Designing a minibinder against a type I restriction modification specificity protein

The target is a bacterial type I restriction modification DNA specificity domain-containing protein, possibly just one domain of it: MEIQEAIVEILDKFTNLEAELEAELEARTLQYEYYRDSLFEALDCPRVPLGSFARLVRGSGMPKTDFSESGVGAIHYGQIYTKFGTATAEVIAHVPEEKAKKLAVVNPGDVIVANTSENLEDVCKAVAWVGESDIVTGGHATVIKAPEQNAKFISYYMATGQFNKDKRRHAFGTKVIDVAPKNLAKIEFPLPPLEEQQRIVDILDRFDALTTSLSEGLPAELAARRSQYEYYRDQLLTFPRKGENQ

The starting minibinder is: MTEEERLERASKIIEKAMKDALELFKNSNDPFEREMLESFIFFYKNLGEKYGVPEEKIREIMEELEKNK

Co-folded model of the target and the binder:
């Protein structure tokens, strides 16, 4: 009796804490997205087609079998979905120099867009290349070359709700969704002066840094609590349940 | 590691995030950034209370926030 009450009390506490943490982490994501989108919506500037200020270069080739441990740095479109945030100065893949000569070049300050996905929400995910040397990319990716603009500003905007709403009118397919460069070029971007672009980038970078310790630290600290919860839940399942209005 | 030790580490992570946001708030002249940071601090106040951030620490942070508005 006393042991069953202790187990129930522990499970109730874990259920409340776990539910509250999940809700808070989701709220953090929504809060970040709300303020990010609000920063862009508050801009008093022209909105212009991407193609009016950027050149778009579609990549081709570069299957994963081309990867090597050394050579020219490379970003594969699949890595854009799984490995990178808004920007990176480092690569996790390379290709031999002979293969790189036939691939699309990504200069420092370019943005790489994964323009093919099975997921409409993810298609056109972007990564700004802010490293110091040229790298390459392959098929299913498009390189945005806008040397007079801030690459991270472009990448951050492509994550907004407004961009994601606008891209739907230019995305085609059901199982494999594609936004071709000619259609990507039609999507309108806010184009404020570079100083304003940098202000937004700096704000979002600082906010992202604030949230990193929470998004990585709290789940890790609470992982053992989940295992402990499952242990007590399993123990409780060996007893009749009294809390169902007996 | 004990559950008490894990909860204390989680509370310190939350407290640090609130303090870092407060410092950014104090150093920002951008009204939009200040609103974002204030909102961040406010929402994490509730999380901090639930995860055991000392009430005195939370009060100190909130008082300094108000003083710098």
């Amino acid at each position: 009796m006393e042991i069953q009450e202790a187990i129930v009390e522990i499970l109730d506490k874990f259920t409340n804490l776990e539910a509250e943490l999940e809700a808070e982490l989701e709220a953090r994501t929504l809060q970040y997205e709300y303020y990010r989108d609000s920063l862009f919506e508050a801009l008093d500037c022209p909105r212009v087609p991407l193609g009016s200020f950027a050149r778009l270069v579609r990549g081709s080739g570069m299957p994963k079998t081309d990867f090597s441990e050394s050579g020219v740095g490379a970003i594969h479109y699949g890595q854009i979905y799984t490995k990178f945030g808004t920007a990176t100065a480092e690569v996790i893949a390379h290709v031999p120099e002979e293969k790189a000569k036939k691939l699309a070049v990504v200069n420092p300050g370019d943005v790489i867009v994964a323009n093919t996905s099975e997921n409409l929400e993810d298609v056109c995910k972007a990564v700004a290349w802010v490293g110091e040397s040229d790298i390459v990319t392959g098929g299913h990716a498009t390189v945005i070359k806008a040397p007079e603009q801030n690459a991270k500003f472009i990448s951050y905007y492509m994550a907004t709700g407004q961009f994601n709403k606008d891209k739907r009118r230019h995305a085609f397919g059901t199982k494999v969704i594609d936004v071709a460069p000619k259609n990507l070029a039609k999507i309108e971007f806010p184009l404020p002066p570079l100083e304003e672009q940098q202000r937004i980038v700096d704000i979002l970078d600082r906010f992202d840094a604030l949230t990193t310790s929470l998004s990585e630290g709290l789940p890790a600290e609470l992982a053992a609590r989940r295992s402990q919860y499952e242990y007590y839940r399993d123990q409780l399942l060996t007893f009749p349940r009294k809390g169902e209005n007996q | 590691m004990t559950e008490e030790e894990r909860l204390e580490r989680a509370s310190k992570i939350i407290e640090k995030a609130m303090k870092d946001a407060l410092e950014l708030f104090k150093n920002s002249n951008d009204p939009f950034e200040r609103e974002m940071l204030e909102s961040f601090i406010f929402f994490y106040k509730n999380l901090g209370e639930k995860y055991g951030v000392p009430e005195e620490k939370i009060r100190e942070i909130m008082e300094e926030l108000e003083k710098n508005k």

Every structure and binding outcome here comes from computational prediction, and none has been measured.

1. Problem: What happens when a glutamate near the start of the binder's first helix becomes serine? Solution: E3S leaves predicted affinity about the same. E3 lies against the target's F14 and forms a salt bridge with its R225, whereas the short serine only grazes R225 and Q228. Binder I13 also loses contact with target G217. The salt bridge appears dispensable, and the starting design remains the incumbent.

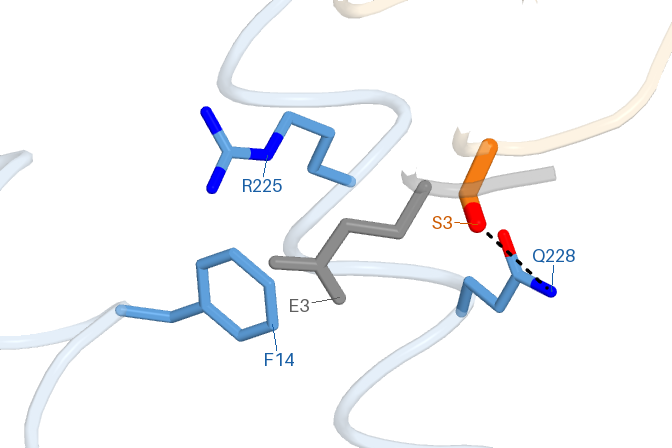
E3S beside target F14, R225 and Q228, with the old side chain in gray, the new one in orange and target residues in blue. Only one of the repeated predictions is pictured each time, with dashes for its possible hydrogen bonds; the text goes by what most predictions agree on, which may be fewer bonds.

2. Problem: How does glutamine fare in place of F40, in the binder's second helix? Solution: F40Q is predicted to bind worse. The phenylalanine rests against the target's F207, L210 and T211, a largely nonpolar patch that plausibly suits an aromatic ring. The candidate cannot be placed reliably on the target, so what glutamine does there is unknown. The incumbent stands.

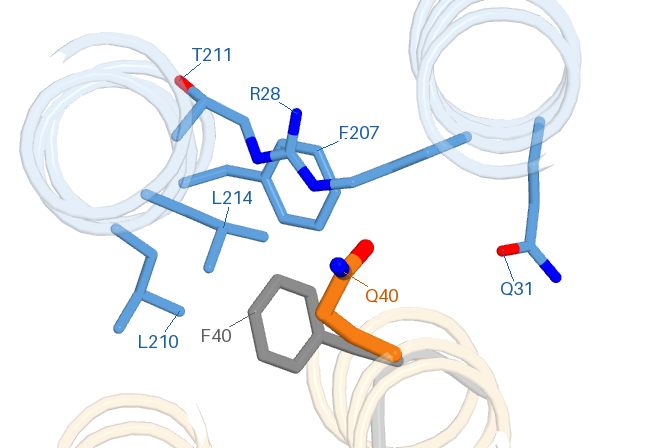
F40Q with target F207, L210, T211 and their neighbors.

3. Problem: What comes of trimming I13, in the binder's first helix, to alanine? Solution: Predicted affinity is higher with I13A. The isoleucine sits against target G217, while alanine just brushes target L214. Elsewhere, binder A10 now meets target E221 and binder F43 meets target A27. Removing a branched side chain may let the helices settle together more comfortably. This candidate becomes the incumbent.

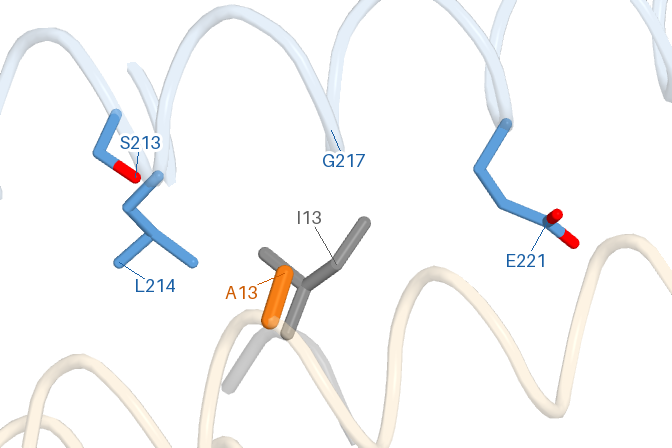
I13A near target S213, L214, G217 and E221.

4. Problem: With A13 in place, how does glutamine fare at binder position 40? Solution: F40Q is predicted to bind far worse than the incumbent. The replacement removes a ring that leans on the target's F207 and L210, and again the modelled complex is too uncertain to interpret. This version of the binder seems to depend on the phenylalanine, which stays.

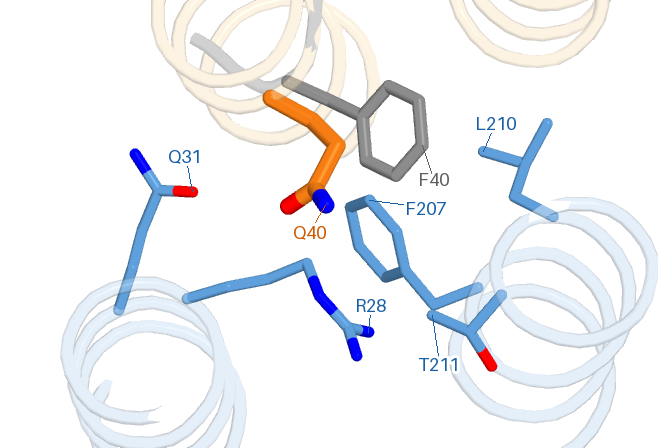
F40Q with target R28, Q31, F207, L210 and T211.

5. Problem: What does isoleucine do in place of F32, early in the binder's second helix? Solution: The F32I candidate is predicted to bind better. Phenylalanine touches the target's Y35, S38 and L39, and isoleucine keeps S38 and L39 while giving up Y35. Farther along the helix, binder M36 gains target Y32 and binder F40 gains target L214. A more compact hydrophobic side chain may allow the whole helix to seat better. The incumbent is now I13A+F32I.

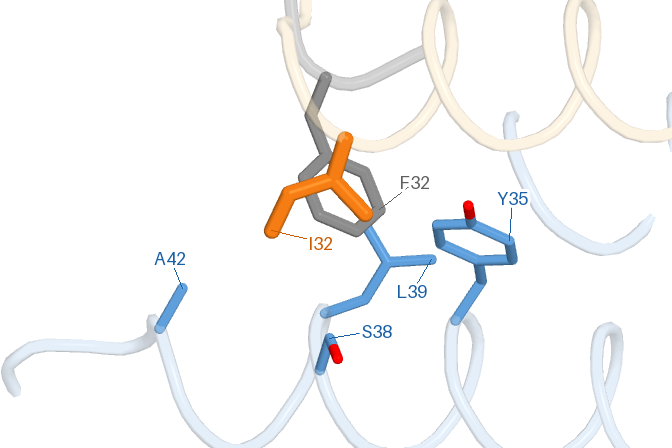
F32I beside target Y35, S38, L39 and A42.

6. Problem: With both A13 and I32 in place, how does glutamine fare at binder position 40? Solution: F40Q is predicted to bind better. Of the ring's target partners, F207, L210 and L214, glutamine retains only F207. Binder S39 gains a hydrogen bond to target R28, and binder Y44 shifts from R28 to target L210, which binder L24 leaves. Y44 may be covering for the missing ring, though the contacts do not fully explain the reversal. Only F32I separates this candidate from the fourth, so the effect of F40Q appears to depend on the rest of the binder. I13A+F32I+F40Q takes over as the incumbent.

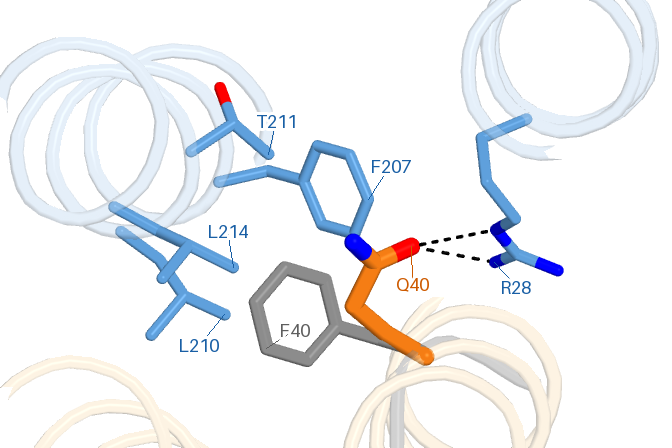
F40Q with target R28, F207, L210, T211 and L214.

7. Problem: What follows from enlarging F43, in the binder's second helix, to tryptophan? Solution: Predicted affinity is lower with F43W. Phenylalanine lies along the target's E24 and R28. Tryptophan keeps both, reaches target L25 and adds a hydrogen bond to E24, so the contacts alone do not account for the decline. The larger ring may simply be an awkward fit. The incumbent keeps F43.

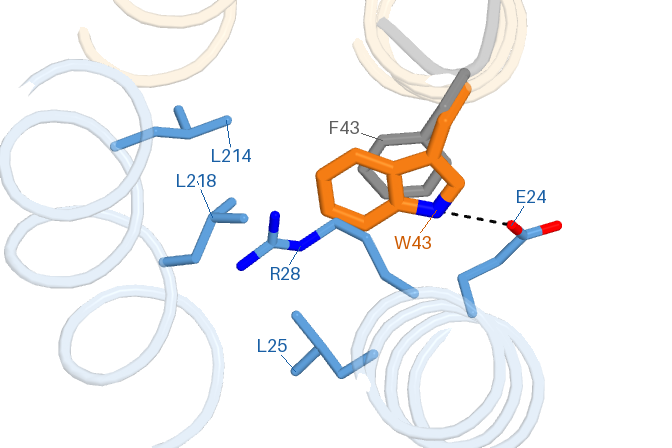
F43W next to target E24, L25 and R28.

8. Problem: How does isoleucine compare with R6 in the binder's first helix? Solution: R6I is predicted to bind worse. Arginine rests on target A224, while isoleucine meets target R225 instead. Binder R9 gains a salt bridge with target E221 and binder L24 regains target L210, but binder A10 and A17 lose their target partners, E221 and L214. A short, branched, nonpolar side chain probably suits this charged stretch less well than a long, flexible one. R6 stays.

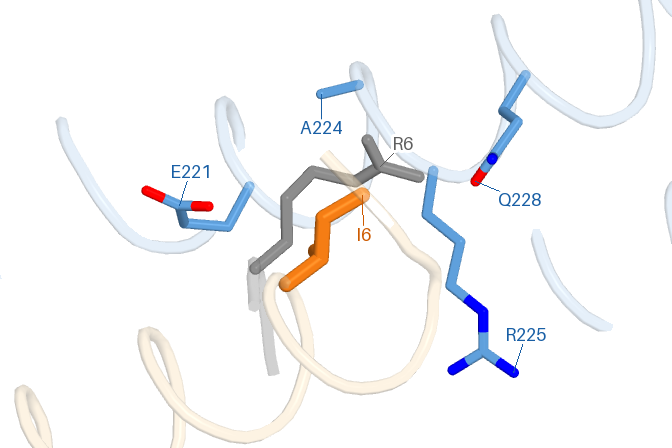
R6I near target E221, A224, R225 and Q228.

9. Problem: And how does lysine compare at binder position 6? Solution: Predicted affinity hardly moves with R6K. In place of arginine's contact with A224, lysine touches the target's F14, P219 and E221 and forms a salt bridge with E221. Meanwhile binder E3 loses its salt bridge to target R225, binder A10 leaves E221, and binder S39 loses its hydrogen bond to target R28. Gains and losses may cancel, and either long, basic residue seems acceptable. The incumbent is unchanged.

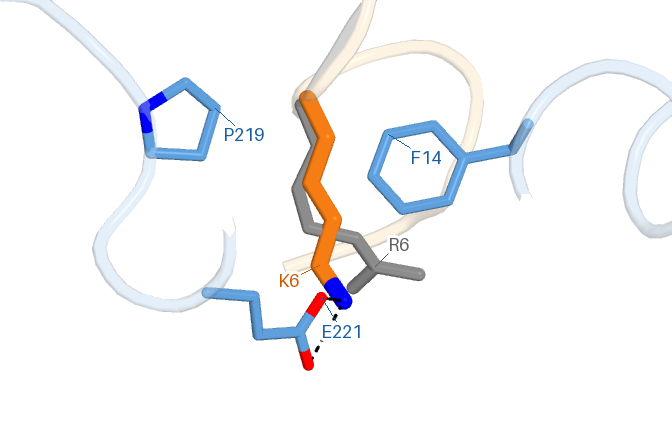
R6K with target F14, P219 and E221, the old binder superimposed on the new pose.

10. Problem: What happens when D30, in the loop between the binder's helices, becomes glutamine? Solution: D30Q gives much lower predicted affinity. Aspartate forms a salt bridge with the target's R199 and sits against its I203. Glutamine is longer and neutral, and the candidate has no dependable modelled position on the target. The lost charge is a likely cause, although aspartate may also help shape the loop. D30 is retained.

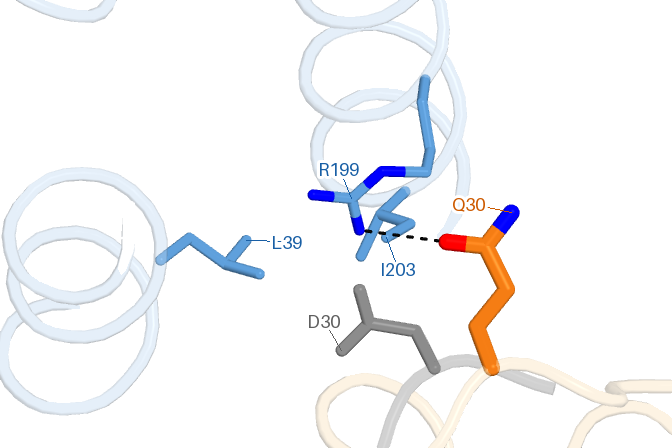
D30Q near target L39, R199 and I203.

11. Problem: What does leucine do in place of M36, in the binder's second helix? Solution: M36L is predicted to bind about as well as the incumbent. Methionine nestles among the target's aromatic Y32, Y35 and F207. Leucine holds Y35 and F207 but loses Y32, while binder I32 picks up Y35. Either hydrophobic side chain seems to fill this site adequately, and M36 stays.

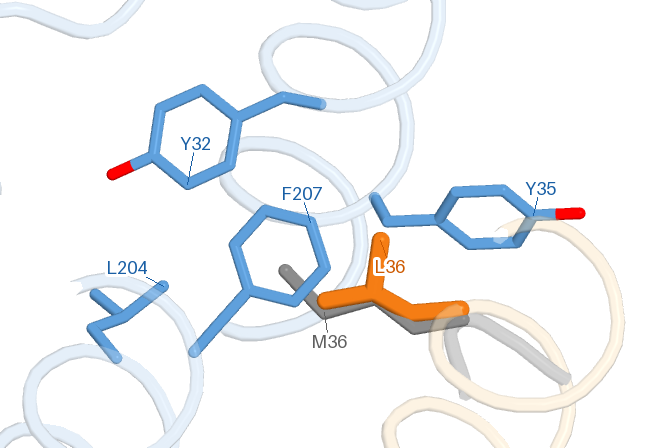
M36L among target Y32, Y35, L204 and F207.

12. Problem: How does lysine fare in place of Y44, in the binder's second helix? Solution: Predicted affinity is far lower with Y44K. Tyrosine covers the target's L210 and L214, while lysine reaches only L214. Binder L24 regains L210, but binder A17, M36 and S39 lose their links to target L214, Y32 and R28, respectively. A slim, charged side chain is probably a poor cover for these leucines. The incumbent holds.

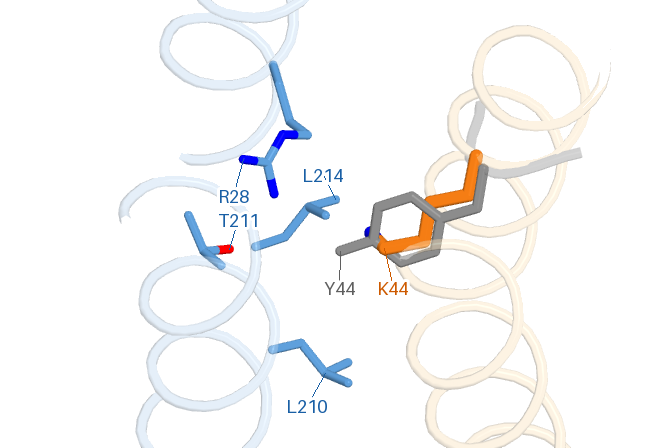
Y44K with target R28, L210, T211 and L214.

13. Problem: What comes of exchanging the binder's Q40 for lysine? Solution: Q40K is predicted to bind much worse. Like glutamine, lysine touches target F207, and it adds a hydrogen bond to target T211. Binder L24 regains target L210, but binder E3, M36 and S39 lose their links to target R225, Y32 and R28. Neutral phenylalanine and glutamine have each served here, so the likely trouble is a positive charge enclosed near nonpolar residues and R28. Q40 remains.

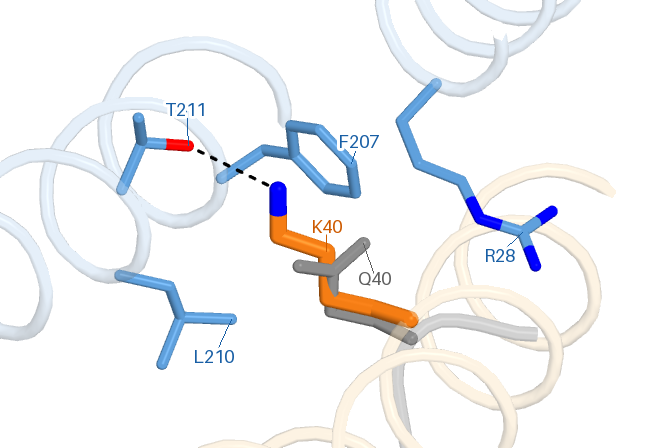
Q40K with target R28, F207, L210 and T211.

14. Problem: How does arginine compare with methionine at binder position 36? Solution: With M36R, predicted affinity is far lower. Methionine's contacts with the target's Y32, Y35 and F207 give way to a complex that cannot be modelled with confidence. Since leucine is tolerated, this aromatic site probably needs a nonpolar occupant and has trouble accommodating a bulky charged group. The incumbent stands.

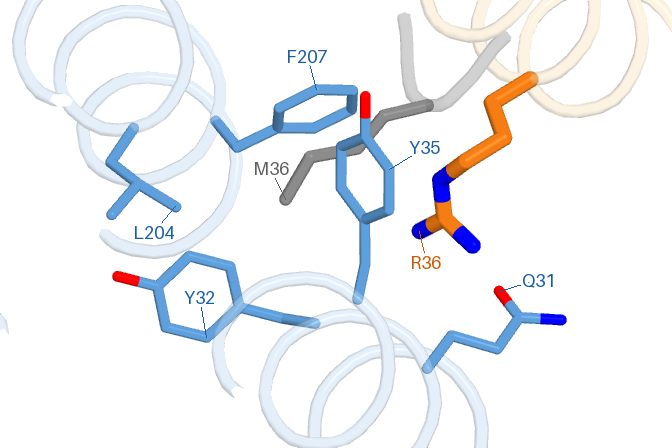
M36R among target Q31, Y32, Y35, L204 and F207.

15. Problem: What does phenylalanine do at position 30 in the binder's loop? Solution: D30F is predicted to bind far worse. A ring could in principle lie against target I203, as aspartate does, but it cannot form the salt bridge to target R199, and no trustworthy placement emerges. Together with D30Q, this suggests that neither polarity nor hydrophobic bulk substitutes for a short acidic side chain. D30 stays.

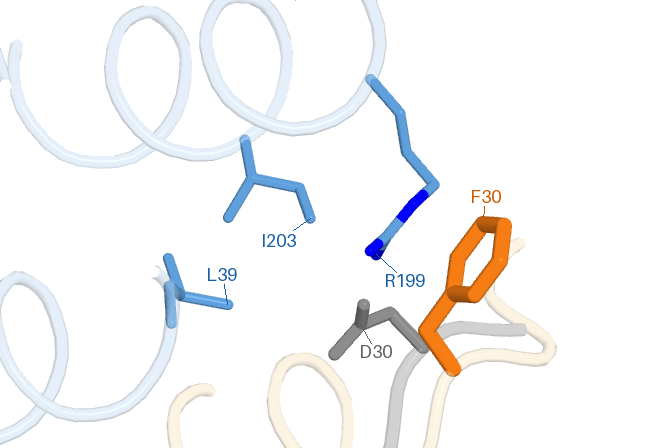
D30F near target L39, R199 and I203.

16. Problem: What happens when L7, in the binder's first helix, becomes isoleucine? Solution: L7I makes little difference to predicted affinity. Both side chains only skim the target's E221 and R225, though binder A10 loses contact with E221. Such a mild change at the rim of the interface probably has little to act on, and the incumbent is kept.

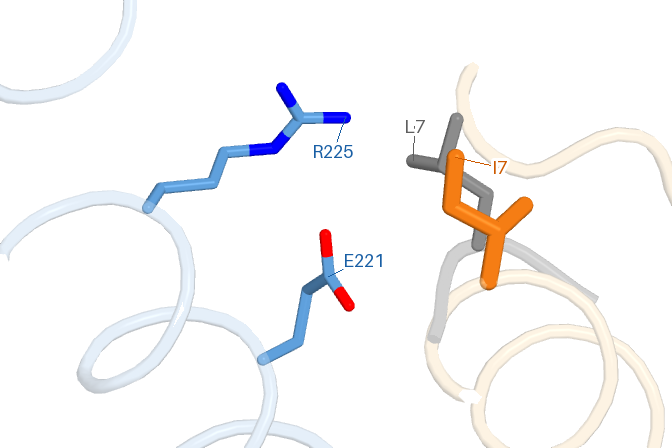
L7I near target E221 and R225.

The best design overall is I13A+F32I+F40Q, which has a confidently modelled interface and is predicted to bind far better than the starting design: MTEEERLERASKAIEKAMKDALELFKNSNDPIEREMLESQIFFYKNLGEKYGVPEEKIREIMEELEKNK

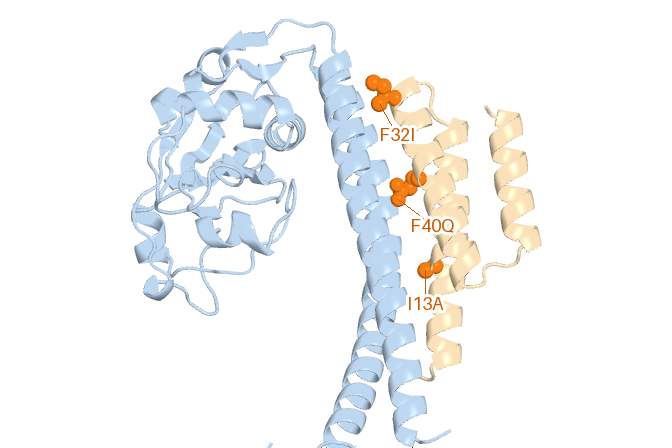
The whole final complex, with the target in pale blue, the binder in pale orange and the side chains that differ from the start as orange spheres.

For this target, the predictions favor a hydrophobic second helix beside an acidic loop. The binder does best with aspartate at 30 facing target R199, methionine or leucine at 36 among the target's aromatic rings, and tyrosine at 44 over target L210 and L214. In the final model, binder E33 also pairs with target R206 and binder S39 hydrogen-bonds to target R28 and Q31, though neither position is varied here.

Smaller side chains are favored at several binder positions: alanine over isoleucine at 13, isoleucine over phenylalanine at 32, and phenylalanine over tryptophan at 43. At 40, glutamine beats phenylalanine only once I32 has joined A13. Position 6 prefers arginine or lysine to isoleucine, while 3 and 7 tolerate the replacements tried. The changes to avoid most are a positive charge at 36, 40 or 44 and the loss of aspartate at 30. An extra hydrogen bond is no guarantee either, since F43W and Q40K each add one and both are predicted to bind worse.